User: The target is the bacterial molybdopterin synthase sulfur carrier subunit: MKIKVKGYFNFKEAFRNLGISEIEMAGGTVIGLFDDLFDRFGEEVTDLIYDSRTNRVRGDIRILLNGRHIVHLPKGLDTELKEGDEVALFPPVAGG

The starting antibody Fv, with heavy (HC) and light (LC) chains each numbered sequentially, is: VH: QVQLQESGAEVMKPGASVKISCKATGYTFTRRNMEWMKQRPGGGLEYIGEINPGDGSTYYNEKFKGKATFTADTSSNTAYMQLSSLTSEDSAVYYCARYPLALDYWGQGTTLTVSS VL: DIELTQSPATLSVTPGDSVSLSCRASQSIGYYLHWYQQKSHEPPRLLIKYAVSLASGIPSRFSGSGSGTDFTLSINSVETEDFGMYFCGQNRPRSVTFGGGTKLEIK

All structures and binding outcomes here are computed predictions rather than measurements.

In the first trial, does HC R31N with LC Y31K enhance binding?

Expert: No, it reduces predicted binding, so the starting design remains the incumbent. HC R31 forms a salt bridge with target D47, which neutral asparagine cannot keep. LC Y31 rests against target D78 and makes a backbone hydrogen bond to it. The variant has no reliable modelled placement, so the lost charge is only a plausible cause.

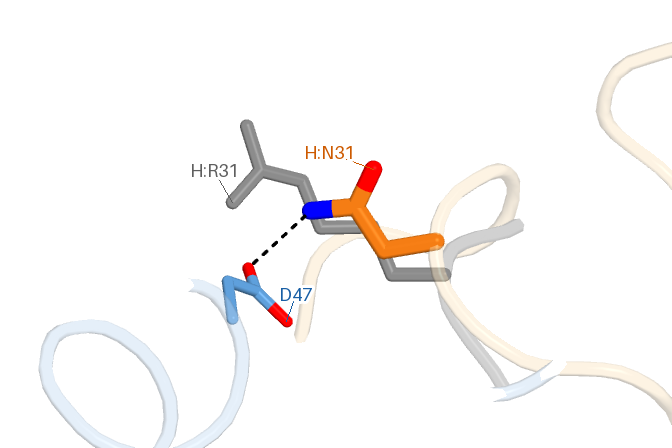
HC R31N beside target D47, with the old side chain gray, the new one orange and the target blue. Only one of the repeated predictions is pictured each time, with dashes for its possible hydrogen bonds; the text follows the consensus of the predictions, so the two can differ.

User: Should I prioritize LC Y50H with LC S53M?

Expert: Yes, predicted binding rises, and the pair joins the incumbent. LC H50 lies against target I31, as the tyrosine does. LC S53 only grazes target T29 and G32, whereas the longer methionine settles onto G32. An unfavorable approach between the positive LC R92 and target R56 also disappears. Better packing and less repulsion may both help, but neither mutation can be credited alone.

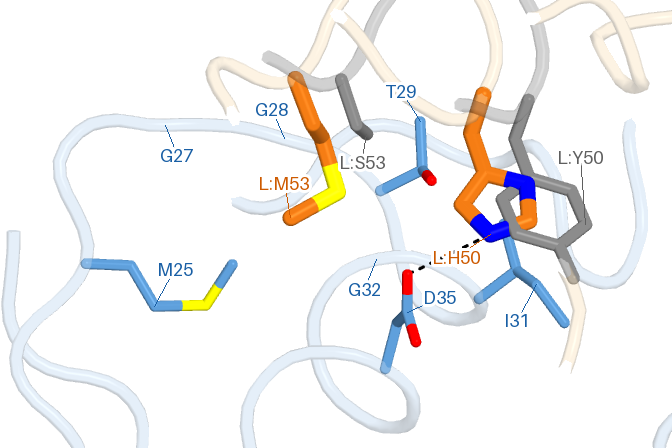
LC Y50H and S53M with target M25, T29, I31, G32 and D35.

User: Does HC P100I with LC Y31D improve binding?

Expert: No, it is predicted to make binding worse. In the incumbent, HC P100 in CDR-H3 sits against target F38, T46 and Y50, and LC Y31 against target D78. Aspartate could repel D78, although the variant's placement is too uncertain to show this.

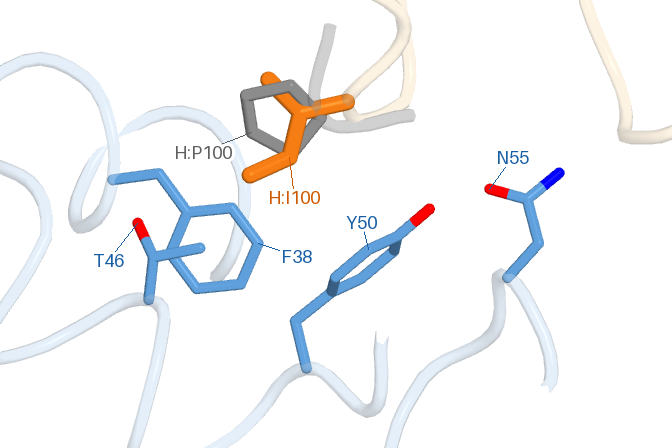
HC P100I with target F38, T46, Y50 and N55.

User: With LC Y31D and LC N91Y, would the binder hold on more firmly?

Expert: No, far less firmly in the prediction. Aspartate again replaces the ring beside acidic target D78, while a bulky tyrosine replaces LC N91, which has a backbone hydrogen bond to target R56. Repulsion and crowding are possible explanations, but there is no dependable structure to check them against.

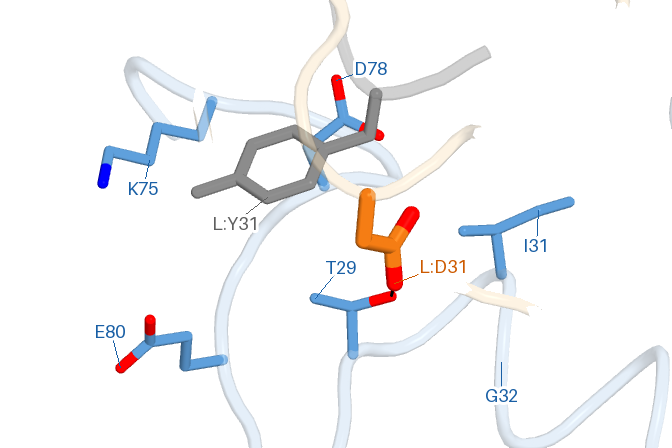
LC Y31D with target residues including I31, K75, D78 and E80.

User: Is LC K49D with LC P93L tolerated without loss of affinity?

Expert: No, predicted affinity drops sharply. LC K49, a framework residue, forms salt bridges with target D35 and D39, and LC P93 touches target T54. The new contacts are uncertain, but placing an acid against this acidic helix probably turns attraction into repulsion. Losing the proline may also alter CDR-L3.

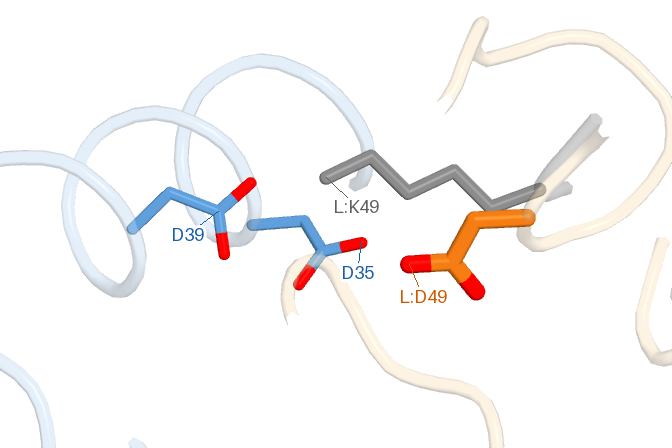
LC K49D near target D35 and D39, with the variant laid onto the earlier design's pose.

User: How would you characterise the impact of HC P100L with LC Y31S on the bound state?

Expert: The modelled bound state is stabilised, and both mutations carry forward. LC S31 hydrogen-bonds to target D78 in place of the tyrosine's packing; a small hydroxyl is a natural partner for a carboxylate. HC L100 keeps the proline's contact with target Y50 but, in this structure, not those with F38 and T46. The hydrogen bond may explain the gain, though the trial does not isolate it.

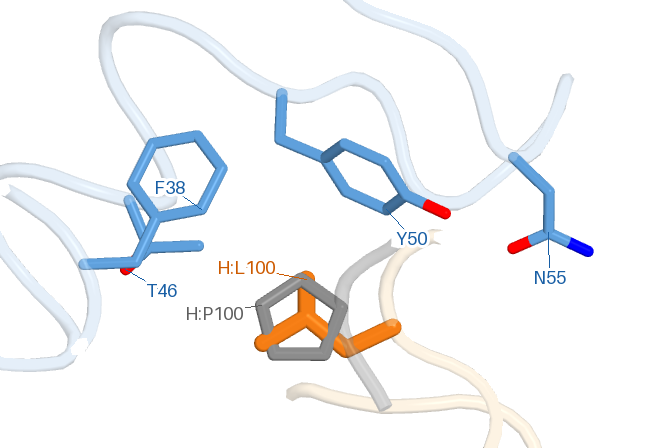
HC P100L with target F38, T46, Y50 and N55.

User: Does HC T28S with HC L101V enhance binding?

Expert: No, it greatly reduces predicted binding. HC T28 hydrogen-bonds to target E43, which serine could in principle still do. HC L101 nestles against target D35, F38 and Y50, with a backbone hydrogen bond to Y50. The shorter valine may fail to fill that site, but the variant cannot be placed with confidence.

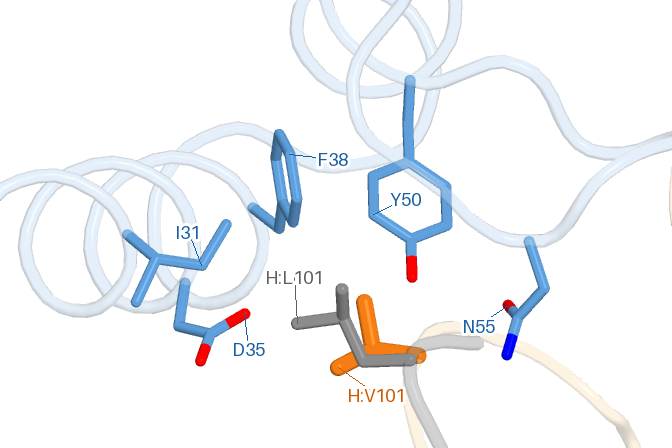
HC L101V with target I31, D35, F38, Y50 and N55.

User: Should I prioritize HC R32T with HC L101N?

Expert: No, deprioritize it; predicted binding falls steeply. HC R32 leans on target T46 and forms a salt bridge with D47, and threonine lacks both its reach and its charge. Asparagine at HC 101 puts a polar amide where leucine meets target F38 and Y50. Either could hurt, and no trustworthy bound arrangement emerges.

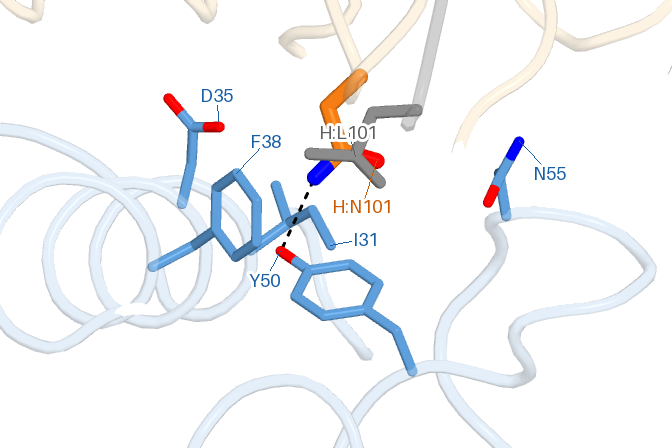
HC L101N with target I31, D35, F38, Y50 and N55.

User: Does HC A102R improve binding?

Expert: Yes, predicted binding improves, and this becomes the incumbent. Alanine makes no consistent target contact, whereas arginine lies along target D35 and forms salt bridges with D35 and D39. Nearby, LC K49 gains a salt bridge to target D36, LC V52 meets target G27, and LC M53 trades target D35 for M25. This lone mutation earns the credit, most likely because its long, positive side chain complements the acidic helix.

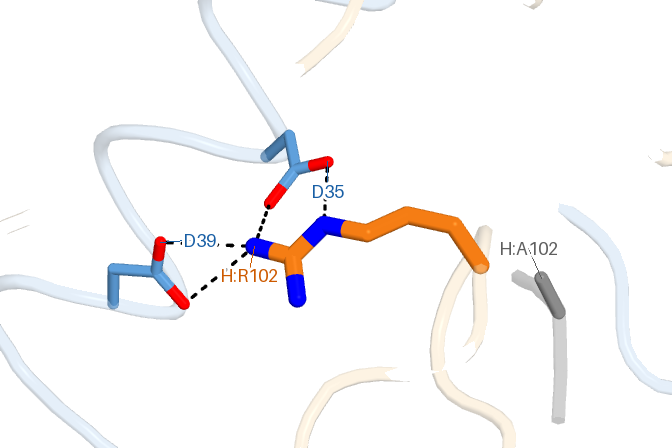
HC A102R with target D35 and D39.

User: Would HC N33V with HC L100Y give a firmer hold?

Expert: No, the predicted hold is much weaker. HC V33 packs against target N55, which the asparagine only brushes. HC Y100 keeps the contacts that leucine now makes with target F38, T46 and Y50, and adds a hydrogen bond to T46. Elsewhere, HC R32 loses a salt bridge to target E43 and LC V52 leaves target G27, but the contacts do not readily explain so large a drop.

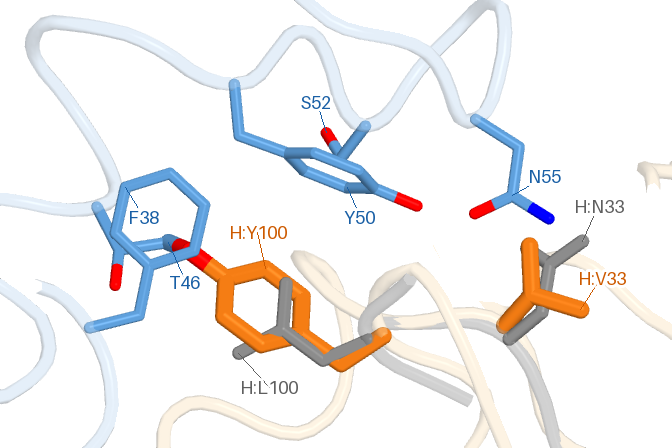
HC L100Y and N33V with target F38, T46, Y50, S52 and N55.

User: Is HC L101N tolerated on its own?

Expert: No, predicted affinity falls. The incumbent's leucine touches target I31, D35, F38 and Y50. Asparagine stays against D35 and Y50 and gains hydrogen bonds there, but gives up I31 and F38. LC K49 also loses its salt bridge to target D35. The new polar bonds apparently do not make up for the lost hydrophobic packing.

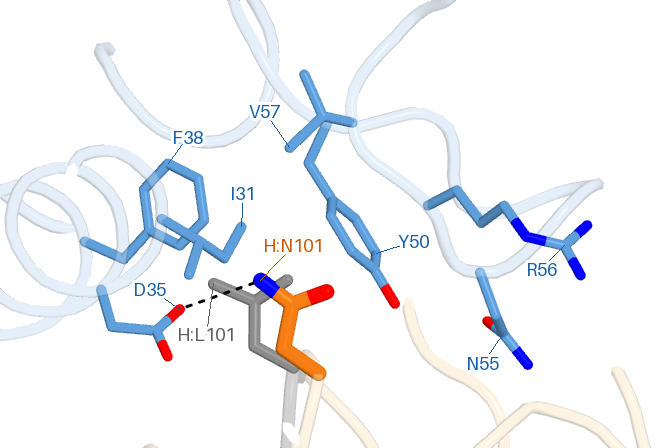
HC L101N with target residues including I31, D35, F38 and Y50.

User: What do HC R31K and LC R92N do to the bound state?

Expert: They are predicted to stabilise it, and both enter the incumbent. HC K31 preserves the packing and salt bridge with target D47 and also reaches target S52. LC 92 has no lasting target contact as either residue. Elsewhere, HC L101 gains target F34 and LC S31 regains hydrogen bonding to target D78. The fit may improve indirectly, and each mutation's share is unknown.

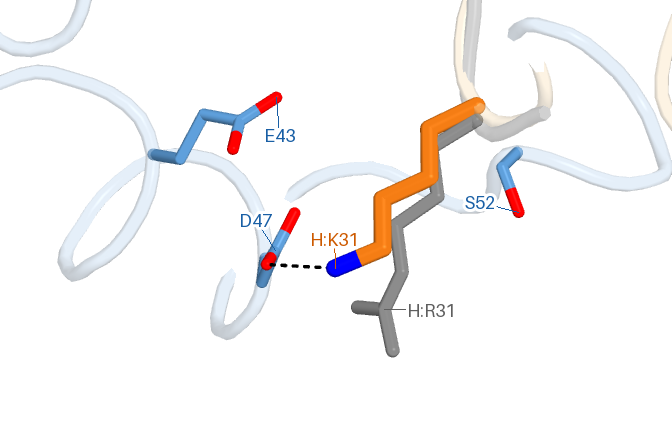
HC R31K with target E43, D47 and S52.

User: Does HC G54L with LC V52I enhance binding?

Expert: No, predicted binding is essentially unaltered, so the incumbent stays. HC L54 reaches target R53, where glycine makes no steady contact, and LC I52 sits against target G27 and G28, which valine only skims. HC R32 meanwhile loses its salt bridge to target E43. The changes may cancel, or extra packing on these loops may be worth little.

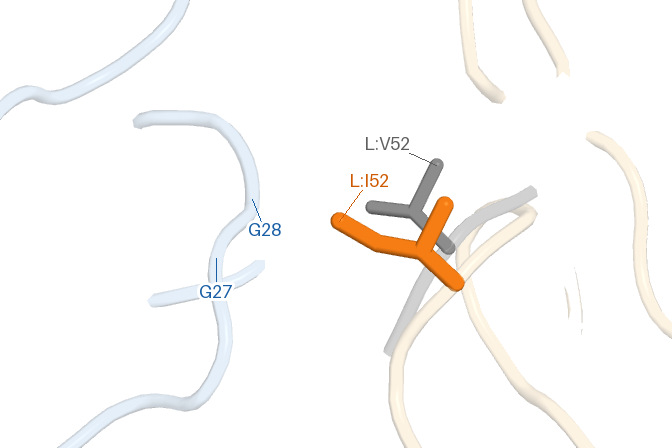
LC V52I with target G27 and G28.

User: Should I prioritize HC K31T with LC K49H?

Expert: No, deprioritize it; computed binding falls a long way. HC T31 makes a backbone hydrogen bond to target S52 but loses the salt bridge to D47. LC H49 touches and hydrogen-bonds to target D35, without the lysine's salt bridges to D35, D36 and D39. Hydrogen bonds seem a poor substitute for positive charge here, though the two losses cannot be separated.

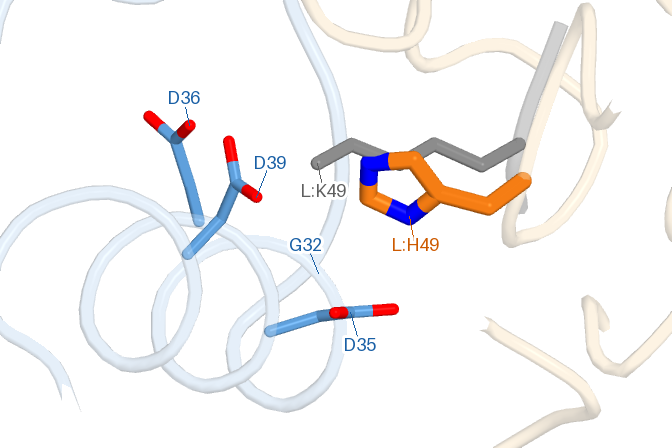
LC K49H with target G32, D35, D36 and D39.

User: Does HC R32K with HC L101F improve binding?

Expert: No, it makes predicted binding worse. HC K32 keeps the salt bridge to target E43 but drops the one to D47. HC F101 retains all the leucine's partners and adds target V57, while LC Y32 replaces LC S31 in hydrogen bonding to target D78. Lysine may be unable to span the acids as arginine does, or the larger ring may shift the interface.

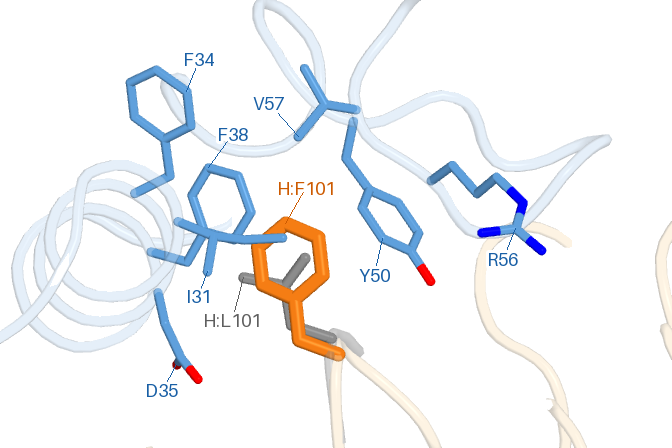
HC L101F with target residues including I31, F34, F38, Y50 and V57.

User: Would the binder hold on more firmly with HC Y27E and HC L101K?

Expert: No, it is expected to hold far less firmly. HC Y27 lightly touches target E43, so glutamate could bring like charges together. Lysine at HC 101 would put a charge among target I31, F34, F38 and Y50, which may be costly even with D35 nearby. Both explanations are inferences, since the variant's position on the target is unresolved.

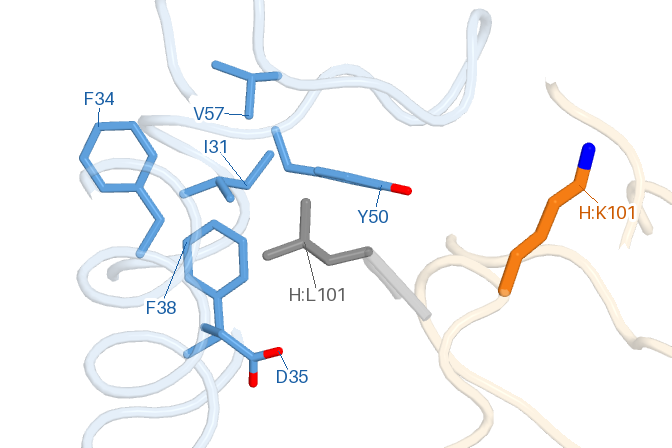
HC L101K near target I31, F34, D35, F38, Y50 and V57, with the variant laid onto the earlier design's pose.

User: Is HC L100N with LC H50Y tolerated?

Expert: Yes, with predicted affinity about unchanged, so the incumbent is kept. HC N100 only brushes target F38, T46 and Y50, where leucine packs, while HC N33 gains hydrogen bonds to target S52 and N55 that may compensate. The restored LC Y50 matches histidine, lying against target I31, G32 and D35 and hydrogen-bonding to D35. Both positions appear to have some latitude.

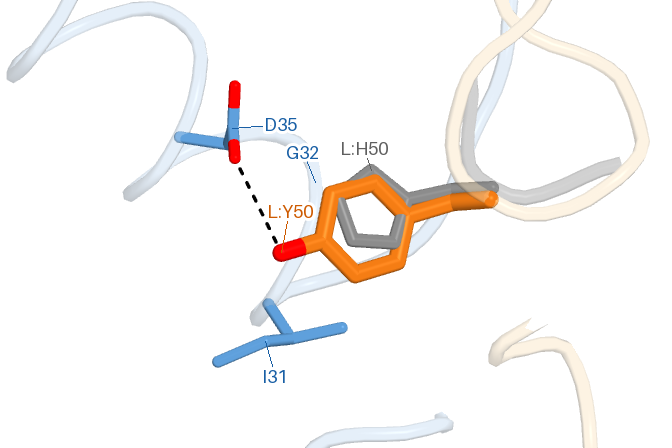
LC H50Y with target I31, G32 and D35.

User: Which design is best overall?

Expert: The incumbent carrying HC R31K, P100L and A102R with LC Y31S, Y50H, S53M and R92N. It is predicted to bind far better than the start, and its interface is modelled with confidence.

Its sequence is: VH: QVQLQESGAEVMKPGASVKISCKATGYTFTKRNMEWMKQRPGGGLEYIGEINPGDGSTYYNEKFKGKATFTADTSSNTAYMQLSSLTSEDSAVYYCARYLLRLDYWGQGTTLTVSS VL: DIELTQSPATLSVTPGDSVSLSCRASQSIGSYLHWYQQKSHEPPRLLIKHAVMLASGIPSRFSGSGSGTDFTLSINSVETEDFGMYFCGQNNPRSVTFGGGTKLEIK

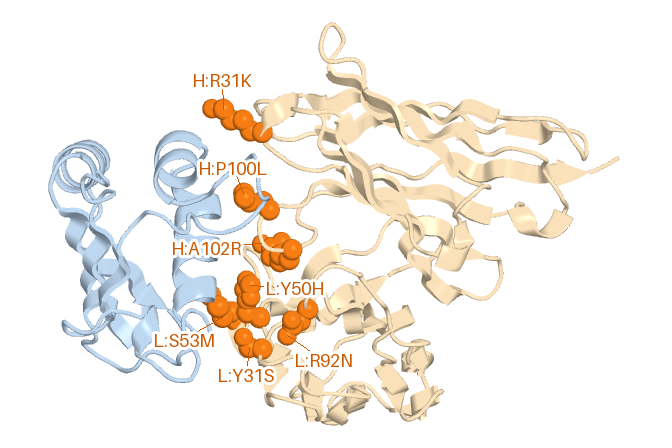
The whole final complex, with the target pale blue, the binder pale orange and side chains that differ from the start as orange spheres.

User: What does this target want from a binder?

Expert: The predictions favor positive charges around a hydrophobic anchor. LC K49 and HC R102 pair with target D35 and D39, with the lysine also reaching D36. HC K31 and R32 meet target D47, while HC R32 and the hydrogen-bonding HC T28 engage target E43. The anchor is HC L101, against target I31, F34, F38 and Y50. Every variant replacing it fares worse, although only asparagine is tested alone.

Around these, the favored design has a small hydroxyl at LC 31 for target D78, a hydrogen-bonding ring at LC 50 for target I31 and D35, methionine at LC 53 over target G32, and leucine at HC 100. These preferences rest on paired mutations and are less certain.

The predictions argue against removing the salt-bridging positive charges, placing acids beside the target's acids, or making HC 101 polar. Added contacts alone are a poor guide, since bulkier variants can touch more of the target with no gain in predicted binding.